The starting design was an antibody Fv directed at a Brevibacillus PTS system IIA component, a Gat family protein.

Target sequence: MSFLEMVQTDHLFIFPDETRQDVILETMAKSLWRKGFVHESYVNAVKDREQHYPTGLELADVHVAIPHTDACHVKQQTIALGLVKQGTKFQCMADASRIISVKLIIMLAIEKSEAHLEMLEEIMTFIQDAPRLEALSQASTPVELLSVIQPVNSYNH

Starting design: VH: EVQLVQSGAEVKKPGASVKVSCKASGYTRTNLTMHWVRQAPGQGLEWIGGILPMINITYYRRKFQGRVTMTADTSTSTVYMELSSLRSEDTAVYYCARFLDLFEFILGGFDYWGQGTLVTVSS VL: DVQVTQSPSSLSASVGDRVTITCRSSQSLLDSDGDTDLSWYLHKPGKAPQLLIYDVSNRASGVPDRFSGSGSGTDFTLTISSLQPEDFATYYCLQNEGHIATFGQGTKVEIK

A model of the two together, with the target as the first chain:
């Protein structure tokens, strides 16, 4: 199942107000737990992992974070996408002393398998598309967010 | 098939720098990490660091922090490792190796290796 | 950083022998469904290292059945069930944690 196929309306979140990182992570992770994609332990595990192994990515314009945790907390592979309109603080993956304002959260619930490589490559291609990330940052509803993520047929790789 | 081809042997004086290249051919996924491993004479394998070229993220073993710089040119599928302030104990064969490591998901081991580059540091 | 320690540092064996090499990590590596990032390599003089085992117990493509890996927690083992002439080499375990890789010291397997 591809990255775009995993991102459905009920896996999309918009945080219009200033919101702390831990609240964002907990909100998204609890949604995945309630839907049966992760074990309850994922909720605290993903927050703990972010503190020790930050996932912030400083990109051209819109910065991204890819919070995730050990596969043992995952029941079924899925992805959640969160837009933080005001940005939220994340440490950079490459340098924990560097703090950036992240607007796009791609929460990964991934089982460990070589079969995931294709999906991870799609995510990497997605976050390199600066015009698309800028368009995503303008969305105000999950439906708008989805329309930018899955434009009319023809997305491939 | 996938091949990793490294630059040739180097002889350097203490205090100099060396820059070793590793060019991938046959298959070039920009989302894969490239790592550097060395072996000094009579010693075991020692991991130096790695780079994820697609988003230019680097990780270095603490011992090398401050002396090593890894860079990539994705247009030529080439990664570079530069080691500065060379000492005699930096004499070693330096290998690049591909690893299926994306977003800290380790999906295997070092499955393809370069042929090695001998770097000799002597007065 | 996670440290890994191999034993023995060297051994002498004959063709046909069963050989066992151990790798101990400084931190527990809880294993469920292959989540443990521990691999084994073979290295001969003048050649690049060769991947044998990844994720504790999975043989890499082209690796003969006589090579097997096992273990969990802090203790991991590489076994060669019936040593062949081409198996005289130095063997290394590797642990990856948080983008930091650590090799064991190596185990040299020599012909008796």
């Amino acid at each position: 199942m591809s990255f775009l196929e995993m991102v459905q309306t009920d896996h999309l979140f918009i945080f219009p107000d200033e919101t702390r990182q831990d609240v964002i992570l907990e909100t998204m992770a609890k949604s995945l737990w309630r839907k049966g994609f992760v074990h309850e332990s994922y909720v605290n595990a993903v927050k703990d992992r972010e503190q020790h192994y930050p996932t912030g990515l400083e990109l051209a314009d819109v910065h991204v974070a890819i919070p995730h945790t050990d596969a043992c907390h995952v029941k079924q592979q899925t992805i959640a996408l969160g837009l933080v309109k005001q940005g939220t603080k994340f440490q950079c993956m490459a340098d924990a002393s560097r703090i950036i304002s992240v607007k796009l959260i791609i929460m990964l619930a991934i089982e460990k398998s070589e079969a995931h490589l294709e999906m991870l490559e799609e995510i990497m291609t997605f976050i390199q598309d600066a015009p698309r990330l800028e368009a995503l940052s303008q969305a105000s509803t999950p439906v708008e967010l989805l329309s930018v993520i899955q434009p009319v047929n023809s997305y491939n790789h | 098939e996938v091949q990793l081809v490294q630059s040739g042997a180097e002889v350097k004086k203490p205090g100099a720098s060396v820059k070793v290249s590793c060019k991938a051919s046959g298959y070039t996924r920009t989302n894969l990490t490239m790592h550097w491993v060395r072996q000094a004479p009579g010693q075991g394998l020692e991991w130096i660091g790695g780079i994820l070229p697609m988003i230019n993220i680097t990780y270095y073993r603490r011992k090398f922090q401050g002396r090593v710089t890894m860079t990539a040119d994705t247009s030529t599928s080439t990664v570079y490792m530069e080691l500065s302030s060379l000492r005699s104990e930096d004499t070693a064969v330096y290998y690049c190796a591909r690893f299926l490591d994306l977003f800290e998901f380790i999906l295997g081991g070092f499955d393809y290796w370069g042929q090695g580059t001998l770097v000799t540091v002597s007065s | 950083d996670v440290q890994v320690t191999q034993s023995p540092s060297s051994l002498s064996a004959s063709v046909g022998d069963r050989v066992t090499i151990t790798c101990r990590s400084s931190q527990s590596l809880l294993d469920s469904d292959g989540d443990t990032d521990l691999s084994w390599y073979l290295h001969k003089p003048g050649k690049a290292p060769q991947l044998l085992i990844y994720d504790v117990s999975n043989r890499a493509s082209g690796v003969p059945d006589r090579f097997s890996g096992s273990g969990s927690g802090t203790d991991f083992t590489l076994t060669i069930s019936s040593l062949q002439p081409e198996d005289f080499a130095t063997y290394y375990c590797l642990q990856n944690e948080g983008h930091i890789a650590t090799f064991g010291q190596g185990t040299k397997v020599e012909i008796k």

All structures and binding effects described here were computed, not measured. Binder residues carry the prefix H: (heavy chain) or L: (light chain), target residues carry none, and numbering is sequential along each chain.

The heavy chain made most of the interface. In CDR-H3, H:L102, H:F103 and H:F105 covered a largely hydrophobic surface that included L57, I66, H68, I110 and the helical residues L120 and M124. CDR-H2 lay against L57, M93, A94, M124 and Q128. Salt bridges joined H:R29 to E121, H:E104 to R49, and both L:D37 and L:D55 to K112. Each step modified the template, meaning the best design up to that point.

## Step 1: H:E104G/H:F105I/L:I100Y

In CDR-H3, H:E104 had paired with R49 and H:F105 had rested on H68, L108 and I110, while H:I55's neighbors in CDR-H2 were left alone. L:I100 in CDR-L3 had no persistent contact. The variant was predicted to bind more tightly and became the template. H:G104 gave up the salt bridge, H:I105 lay against H68, I110 and L120, and L:Y100 made no lasting contact. Smaller side chains may have seated the loop better, but no substitution could be credited individually.

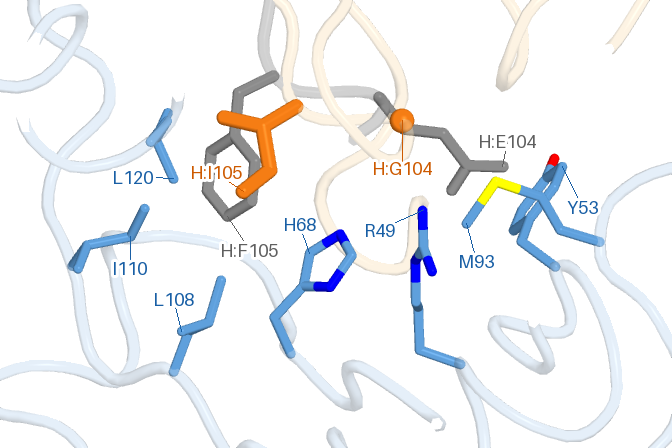
H:F105I and H:E104G near R49, H68, I110 and L120, with old side chains gray, new ones orange and target residues blue. Here and below, any dashes link polar atoms that lie close in one sampled model; the text counts only contacts that most of the models share.

## Step 2: H:L102R/H:F103S/L:E97F

H:L102 had contacted L120 and M124, and H:F103 had nestled among L57, I66, I123, M124 and I127. L:E97 in CDR-L3 had hydrogen-bonded to Y53. The substitutions were expected to reduce affinity sharply and were dropped. No reliable binding pose emerged, plausibly because charged and small polar side chains could not replace the hydrophobic pair.

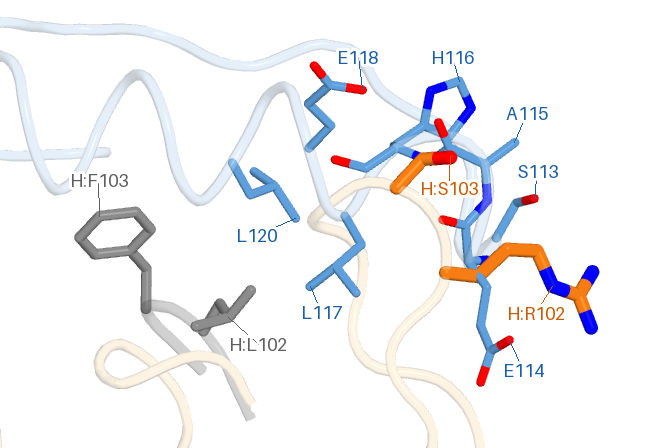
H:F103S and H:L102R, with the variant overlaid on the earlier pose near H116, L117 and L120.

## Step 3: H:N31G/L:D33A/L:T36N

H:N31 in CDR-H1 had grazed E121 and M124. In CDR-L1, L:D33 had hydrogen-bonded to the target's H52, and L:T36 had just reached K112. Predicted affinity was essentially unchanged, and the template was retained. L:A33 leaned on R49, L:N36 made a backbone hydrogen bond to K112, and L:H99 met M93, which perhaps offset the lost bond.

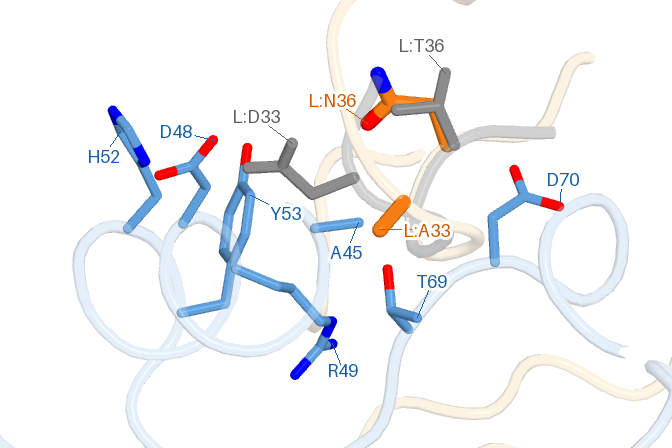
L:D33A and L:T36N, shown with target residues R49, H52, Y53 and D70.

## Step 4: H:L102R

H:L102, which had lain on the helix at L120 and M124, was now replaced alone. The variant was a far poorer predicted binder and was discarded. It could not be placed on the target with confidence, probably because this nonpolar patch offered little to compensate a buried charge. Arginine here was sufficient for a loss like that in step 2.

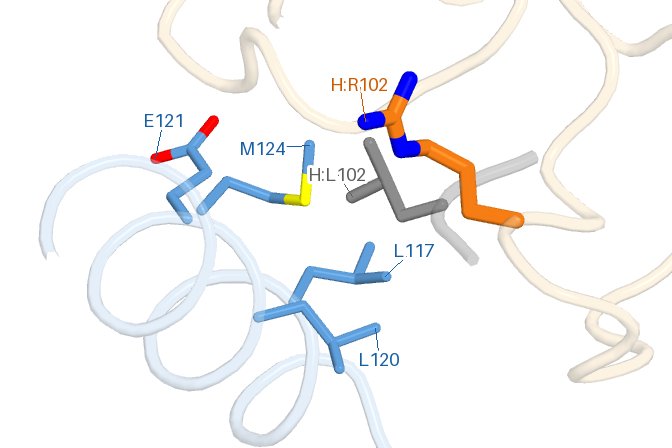
H:L102R beside L117, L120, E121 and M124.

## Step 5: H:R29Y/L:G34A/L:T36V

H:R29 in CDR-H1 had formed a salt bridge with E121. L:G34 had skimmed D70 and K112, and L:T36 had lightly touched K112. The combination was predicted to impair binding severely and was not kept. The model gave no dependable pose. Loss of the E121 pairing was one possible cause, and strain from replacing a loop glycine was another.

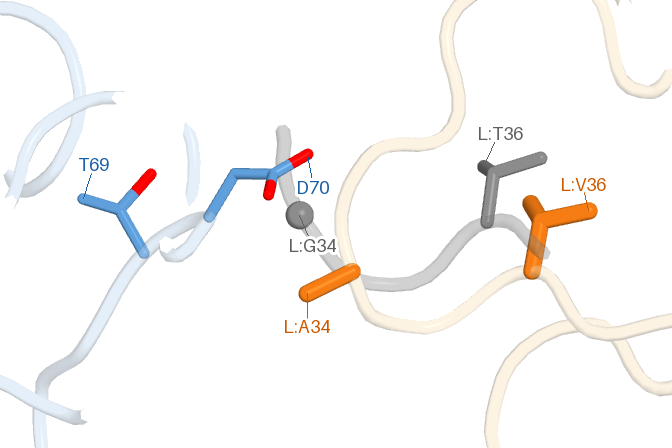
L:G34A and L:T36V near T69 and D70.

## Step 6: L:D55S

In the template, L:D55 of CDR-L2 had only marginal contact with K112. The serine variant was predicted to bind about equally well, so the template stood. L:S55 had no stable partner, H:I105 reached K112, and L:D33 approached the like-charged D48. This carboxylate appeared dispensable in that setting.

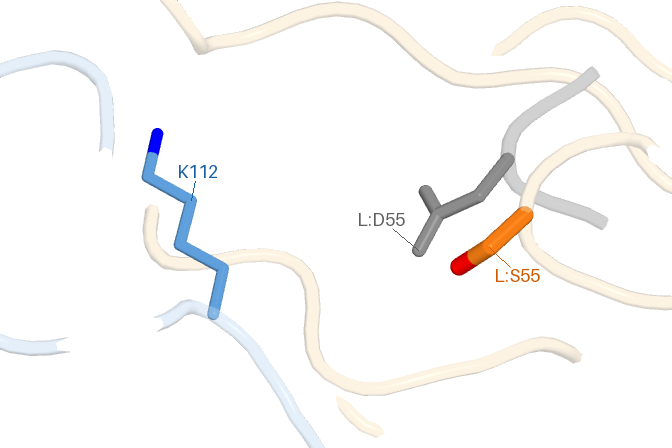
L:D55S near K112.

## Step 7: H:F103Y

The H:F103 ring had sat among L57, I66, I123, M124 and I127, with a backbone hydrogen bond to H68. Adding a hydroxyl was expected to reduce affinity, and phenylalanine stayed. H:Y103 contacted I66, M93 and M124 but lost the other partners, although L:D55 gained a salt bridge to K112. The hydrophobic pocket probably accommodated the polar group poorly, displacing the ring.

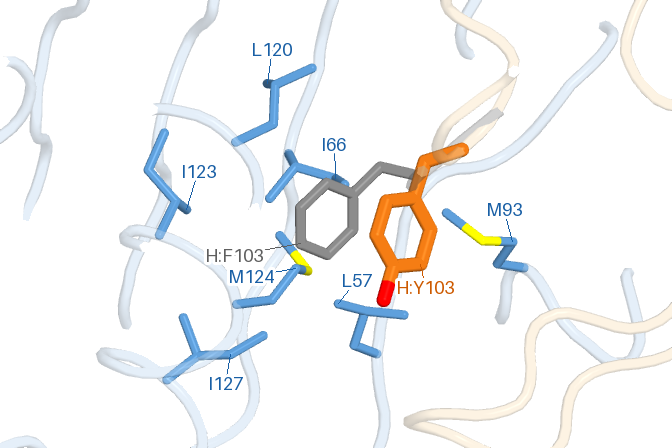
H:F103Y among L57, I66, M93, I123, M124 and I127.

## Step 8: H:L107H

H:L107 in CDR-H3 had rested against the helical L117 and L120. The histidine variant was predicted to bind more weakly and was set aside. H:H107 contacted K112 instead, and H:F103 lost I123, though CDR-H2 added contacts with L57 and M124. The polar imidazole was likely a poorer match for the target's leucines.

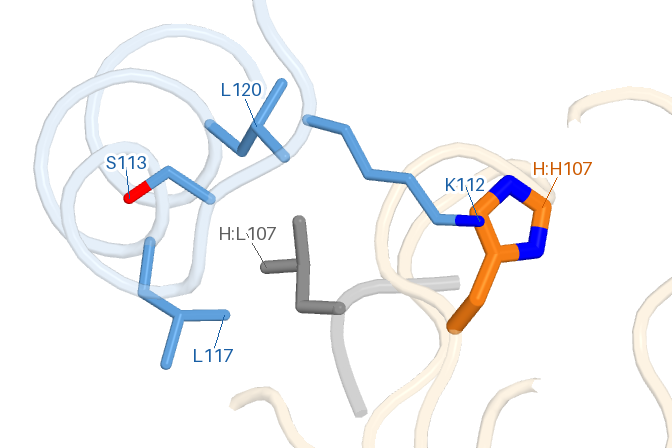
H:L107H with K112, S113, L117 and L120.

## Step 9: H:L100V

H:L100 in CDR-H3 had lain against E114 and L117. Shortening it to valine had no clear effect on predicted binding, and leucine was retained. H:V100 only brushed L117, suggesting that this packing contributed little.

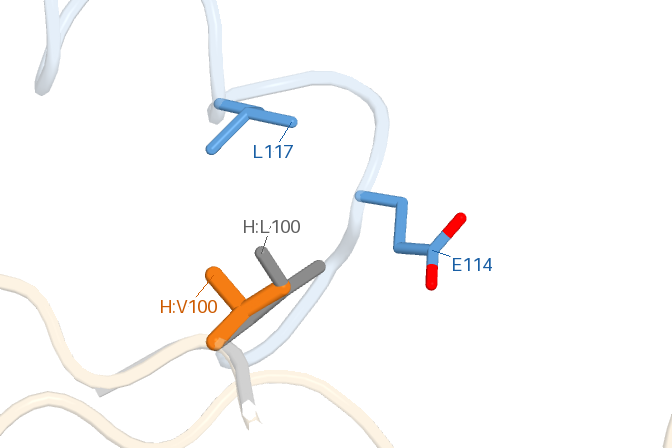
H:L100V beside E114 and L117.

## Step 10: H:G104D

H:G104 had made only glancing contact with R49 and H68. Aspartate was predicted to impair binding and was not adopted. Yet it formed a salt bridge and a backbone hydrogen bond with R49, and L:D37 paired with K112, so the contacts did not explain the result. The cost of desolvating an acid, or the loss of glycine's backbone freedom, may have outweighed them. Either would fit the removal of glutamate in step 1.

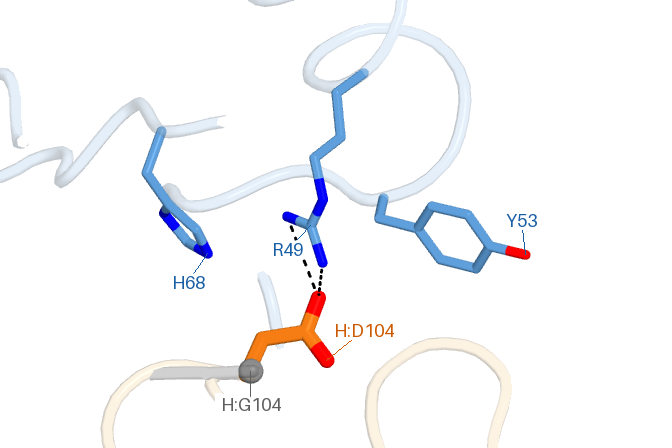
H:G104D near R49, Y53 and H68.

## Step 11: H:F99R

H:F99, at the base of CDR-H3, had made no sustained contact with the target. Arginine was expected to enhance affinity, and this variant became the template. H:R99 likewise had no steady partner, leaving the gain unexplained by direct contacts. An effect on loop conformation was possible.

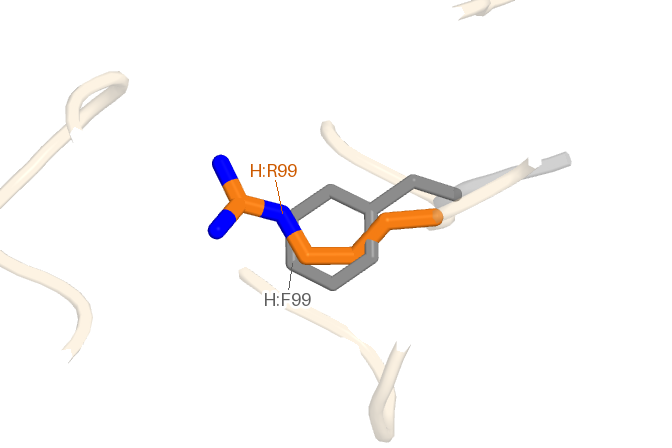
H:F99R, with no target residue close enough to be drawn.

## Step 12: H:L107P

In the new template, H:L107 had contacted K112, S113 and L117. The proline variant was a poorer predicted binder and was rejected. H:P107 kept only K112, and H:F103 lost I123 and I127, despite gains elsewhere along that helix. Proline probably lacked the reach to cover L117 and may also have distorted the loop.

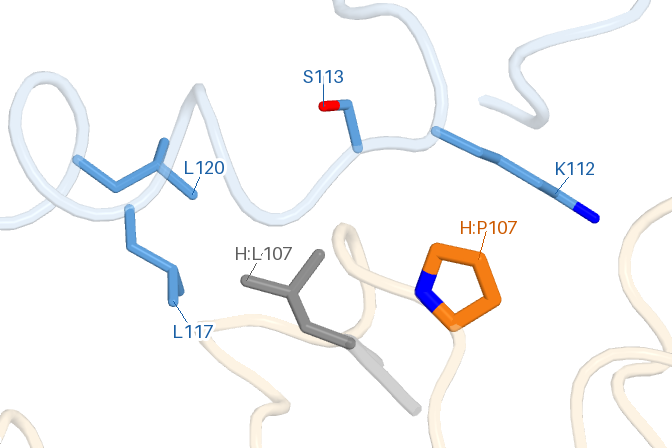
H:L107P with K112, S113, L117 and L120.

## Step 13: H:T58G

H:T58 in CDR-H2 had no regular partner on the target. With glycine, the design was predicted to bind much more tightly and replaced the template. H:G58 itself scarcely reached A94, and H:I57 lost that contact, but H:L32 now met L117, H:L52 met M124 and H:I55 met L59. Glycine may have let the loop settle so that surrounding hydrophobic side chains fitted more closely.

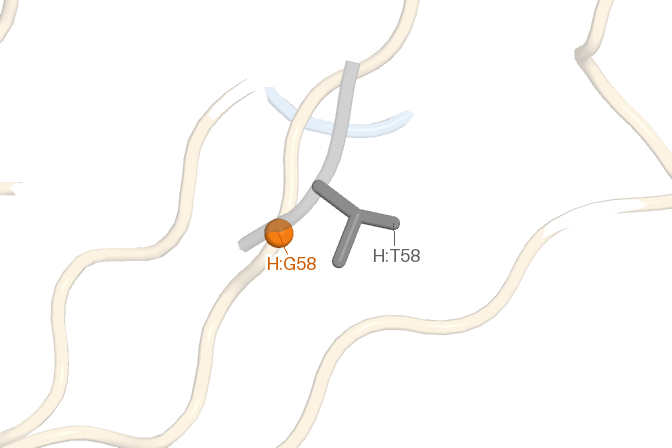
H:T58G, with no target residue near enough to appear.

## Step 14: H:L107H

Histidine was tested on the updated template, where H:L107 had lain against S113 and L117. It was again expected to reduce affinity, and leucine remained. H:H107 contacted K112 instead, whose salt bridge passed from L:D37 to L:D35, and H:M54 no longer packed against Q128. Every replacement tried here had lost L117, supporting a role for that hydrophobic contact.

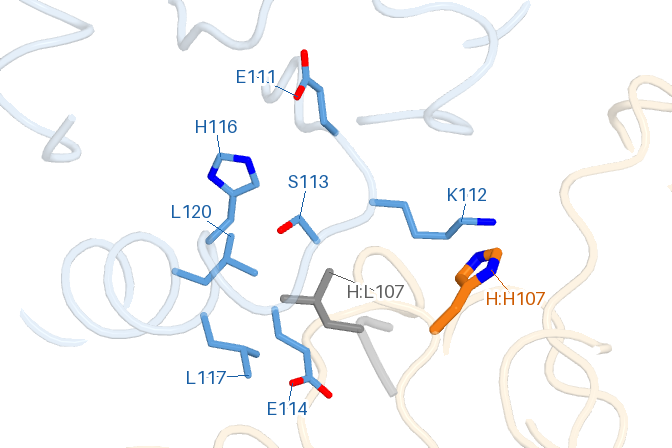
H:L107H near K112, S113, H116 and L117.

## Step 15: H:Y59I

H:Y59 in CDR-H2 had rested on M93. The isoleucine variant was predicted to bind more weakly and was not carried forward. H:I59 touched both M93 and A94, but L:D55 lost its packing against K112 and L:D33 came near the like-charged D70. A flat aromatic ring may have suited the methionine better than a branched chain did.

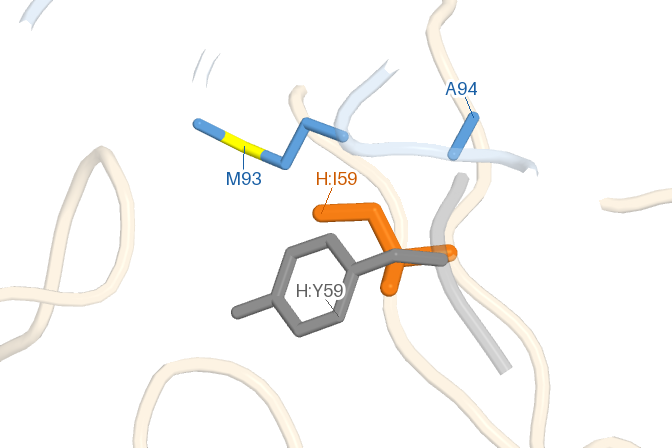
H:Y59I beside M93 and A94.

## Step 16: L:S32F/L:D33R/L:G98R

L:S32 and L:D33 in CDR-L1 had grazed C72, and L:G98 in CDR-L3 had lightly touched R49 and Y53. The substitutions were predicted to impair binding greatly, and the template was kept. L:F32 reached H68 and I110 and formed a main-chain hydrogen bond with A71, L:R33 skimmed A71, K112 and H116, and L:R98 lay on Y53. The pose shifted, however, breaking CDR-H1 contacts with L117 and the H:M54 hydrogen bond to Q128. The added bulk probably levered the heavy chain away from the helix.

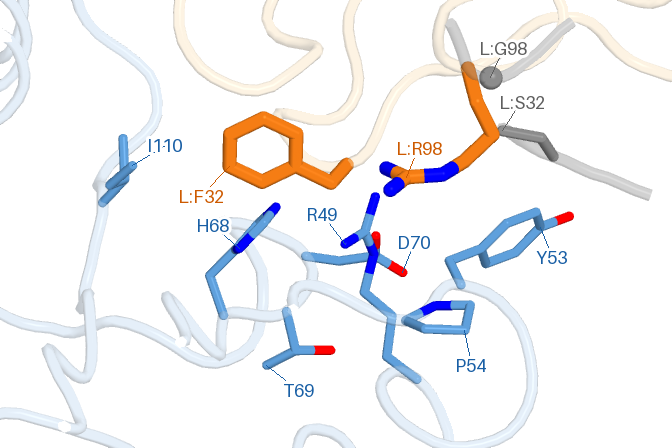
L:S32F and L:G98R near R49, Y53, H68 and I110, with the old binder overlaid on the new pose.

## Step 17: H:R29D/H:G104V/L:D37Q

H:R29 had contacted L117 and paired with E121, H:G104 had brushed R49, H68 and M93, and L:D37 had paired with K112. The variant was a much poorer predicted binder and was dropped. Both salt bridges disappeared, and H:D29 faced the like charge of E121. H:V104 pressed against H68, L108 and L120, while CDR-H2 lost packing against L59, M93 and Q128. Repulsion and crowding may both have contributed, but their effects were not separated.

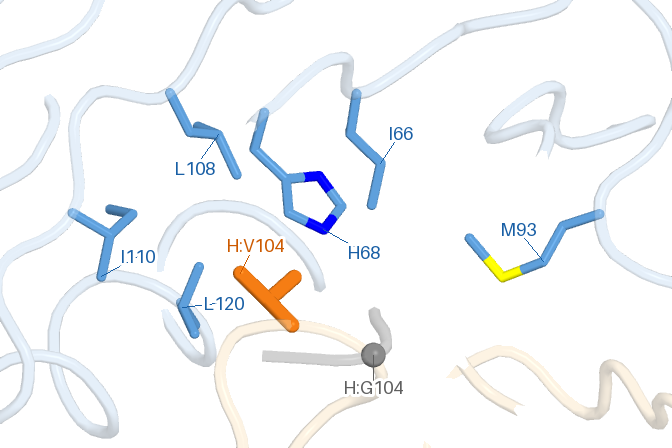
H:G104V among I66, H68, M93, L108 and L120.

## The final design and its interface

The best design was the template from step 13, carrying H:T58G/H:F99R/H:E104G/H:F105I/L:I100Y. It was predicted to bind far more tightly than the starting design, with a confidently modelled interface.

Final design: VH: EVQLVQSGAEVKKPGASVKVSCKASGYTRTNLTMHWVRQAPGQGLEWIGGILPMINIGYYRRKFQGRVTMTADTSTSTVYMELSSLRSEDTAVYYCARRLDLFGIILGGFDYWGQGTLVTVSS VL: DVQVTQSPSSLSASVGDRVTITCRSSQSLLDSDGDTDLSWYLHKPGKAPQLLIYDVSNRASGVPDRFSGSGSGTDFTLTISSLQPEDFATYYCLQNEGHYATFGQGTKVEIK

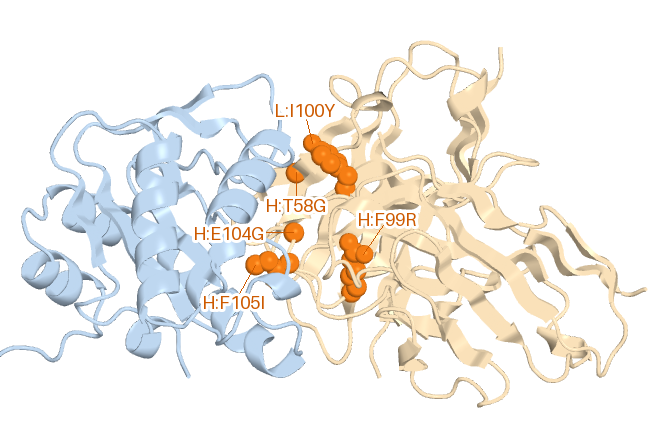
The whole final complex, with the target pale blue, the binder pale orange and side chains that differ from the start as orange spheres.

The predictions favored hydrophobic coverage of the target's helical face from L117 to Q128 and the adjoining loops. The best-supported choices were leucine at H:102 against L120, phenylalanine at H:103 in the pocket by I66 and I123, leucine at H:107 against L117, and tyrosine at H:59 against M93. H:M54, H:I55 and H:I105 extended this surface, while CDR-L3 covered Y53. Salt bridges from H:R29 to E121 and from L:D37 to K112 flanked it, although those binder residues were only changed in combinations.

Positions with little direct contact also mattered, with glycine preferred at H:58 and H:104 and arginine at H:99. Smaller side chains were tolerated at H:100 and L:55. The predictions disfavored charged or polar groups in the hydrophobic center, proline at H:107, and an acid at H:104 even when it paired with R49. They also disfavored combinations that removed the arginine facing E121 or crowded the light-chain loops with large side chains.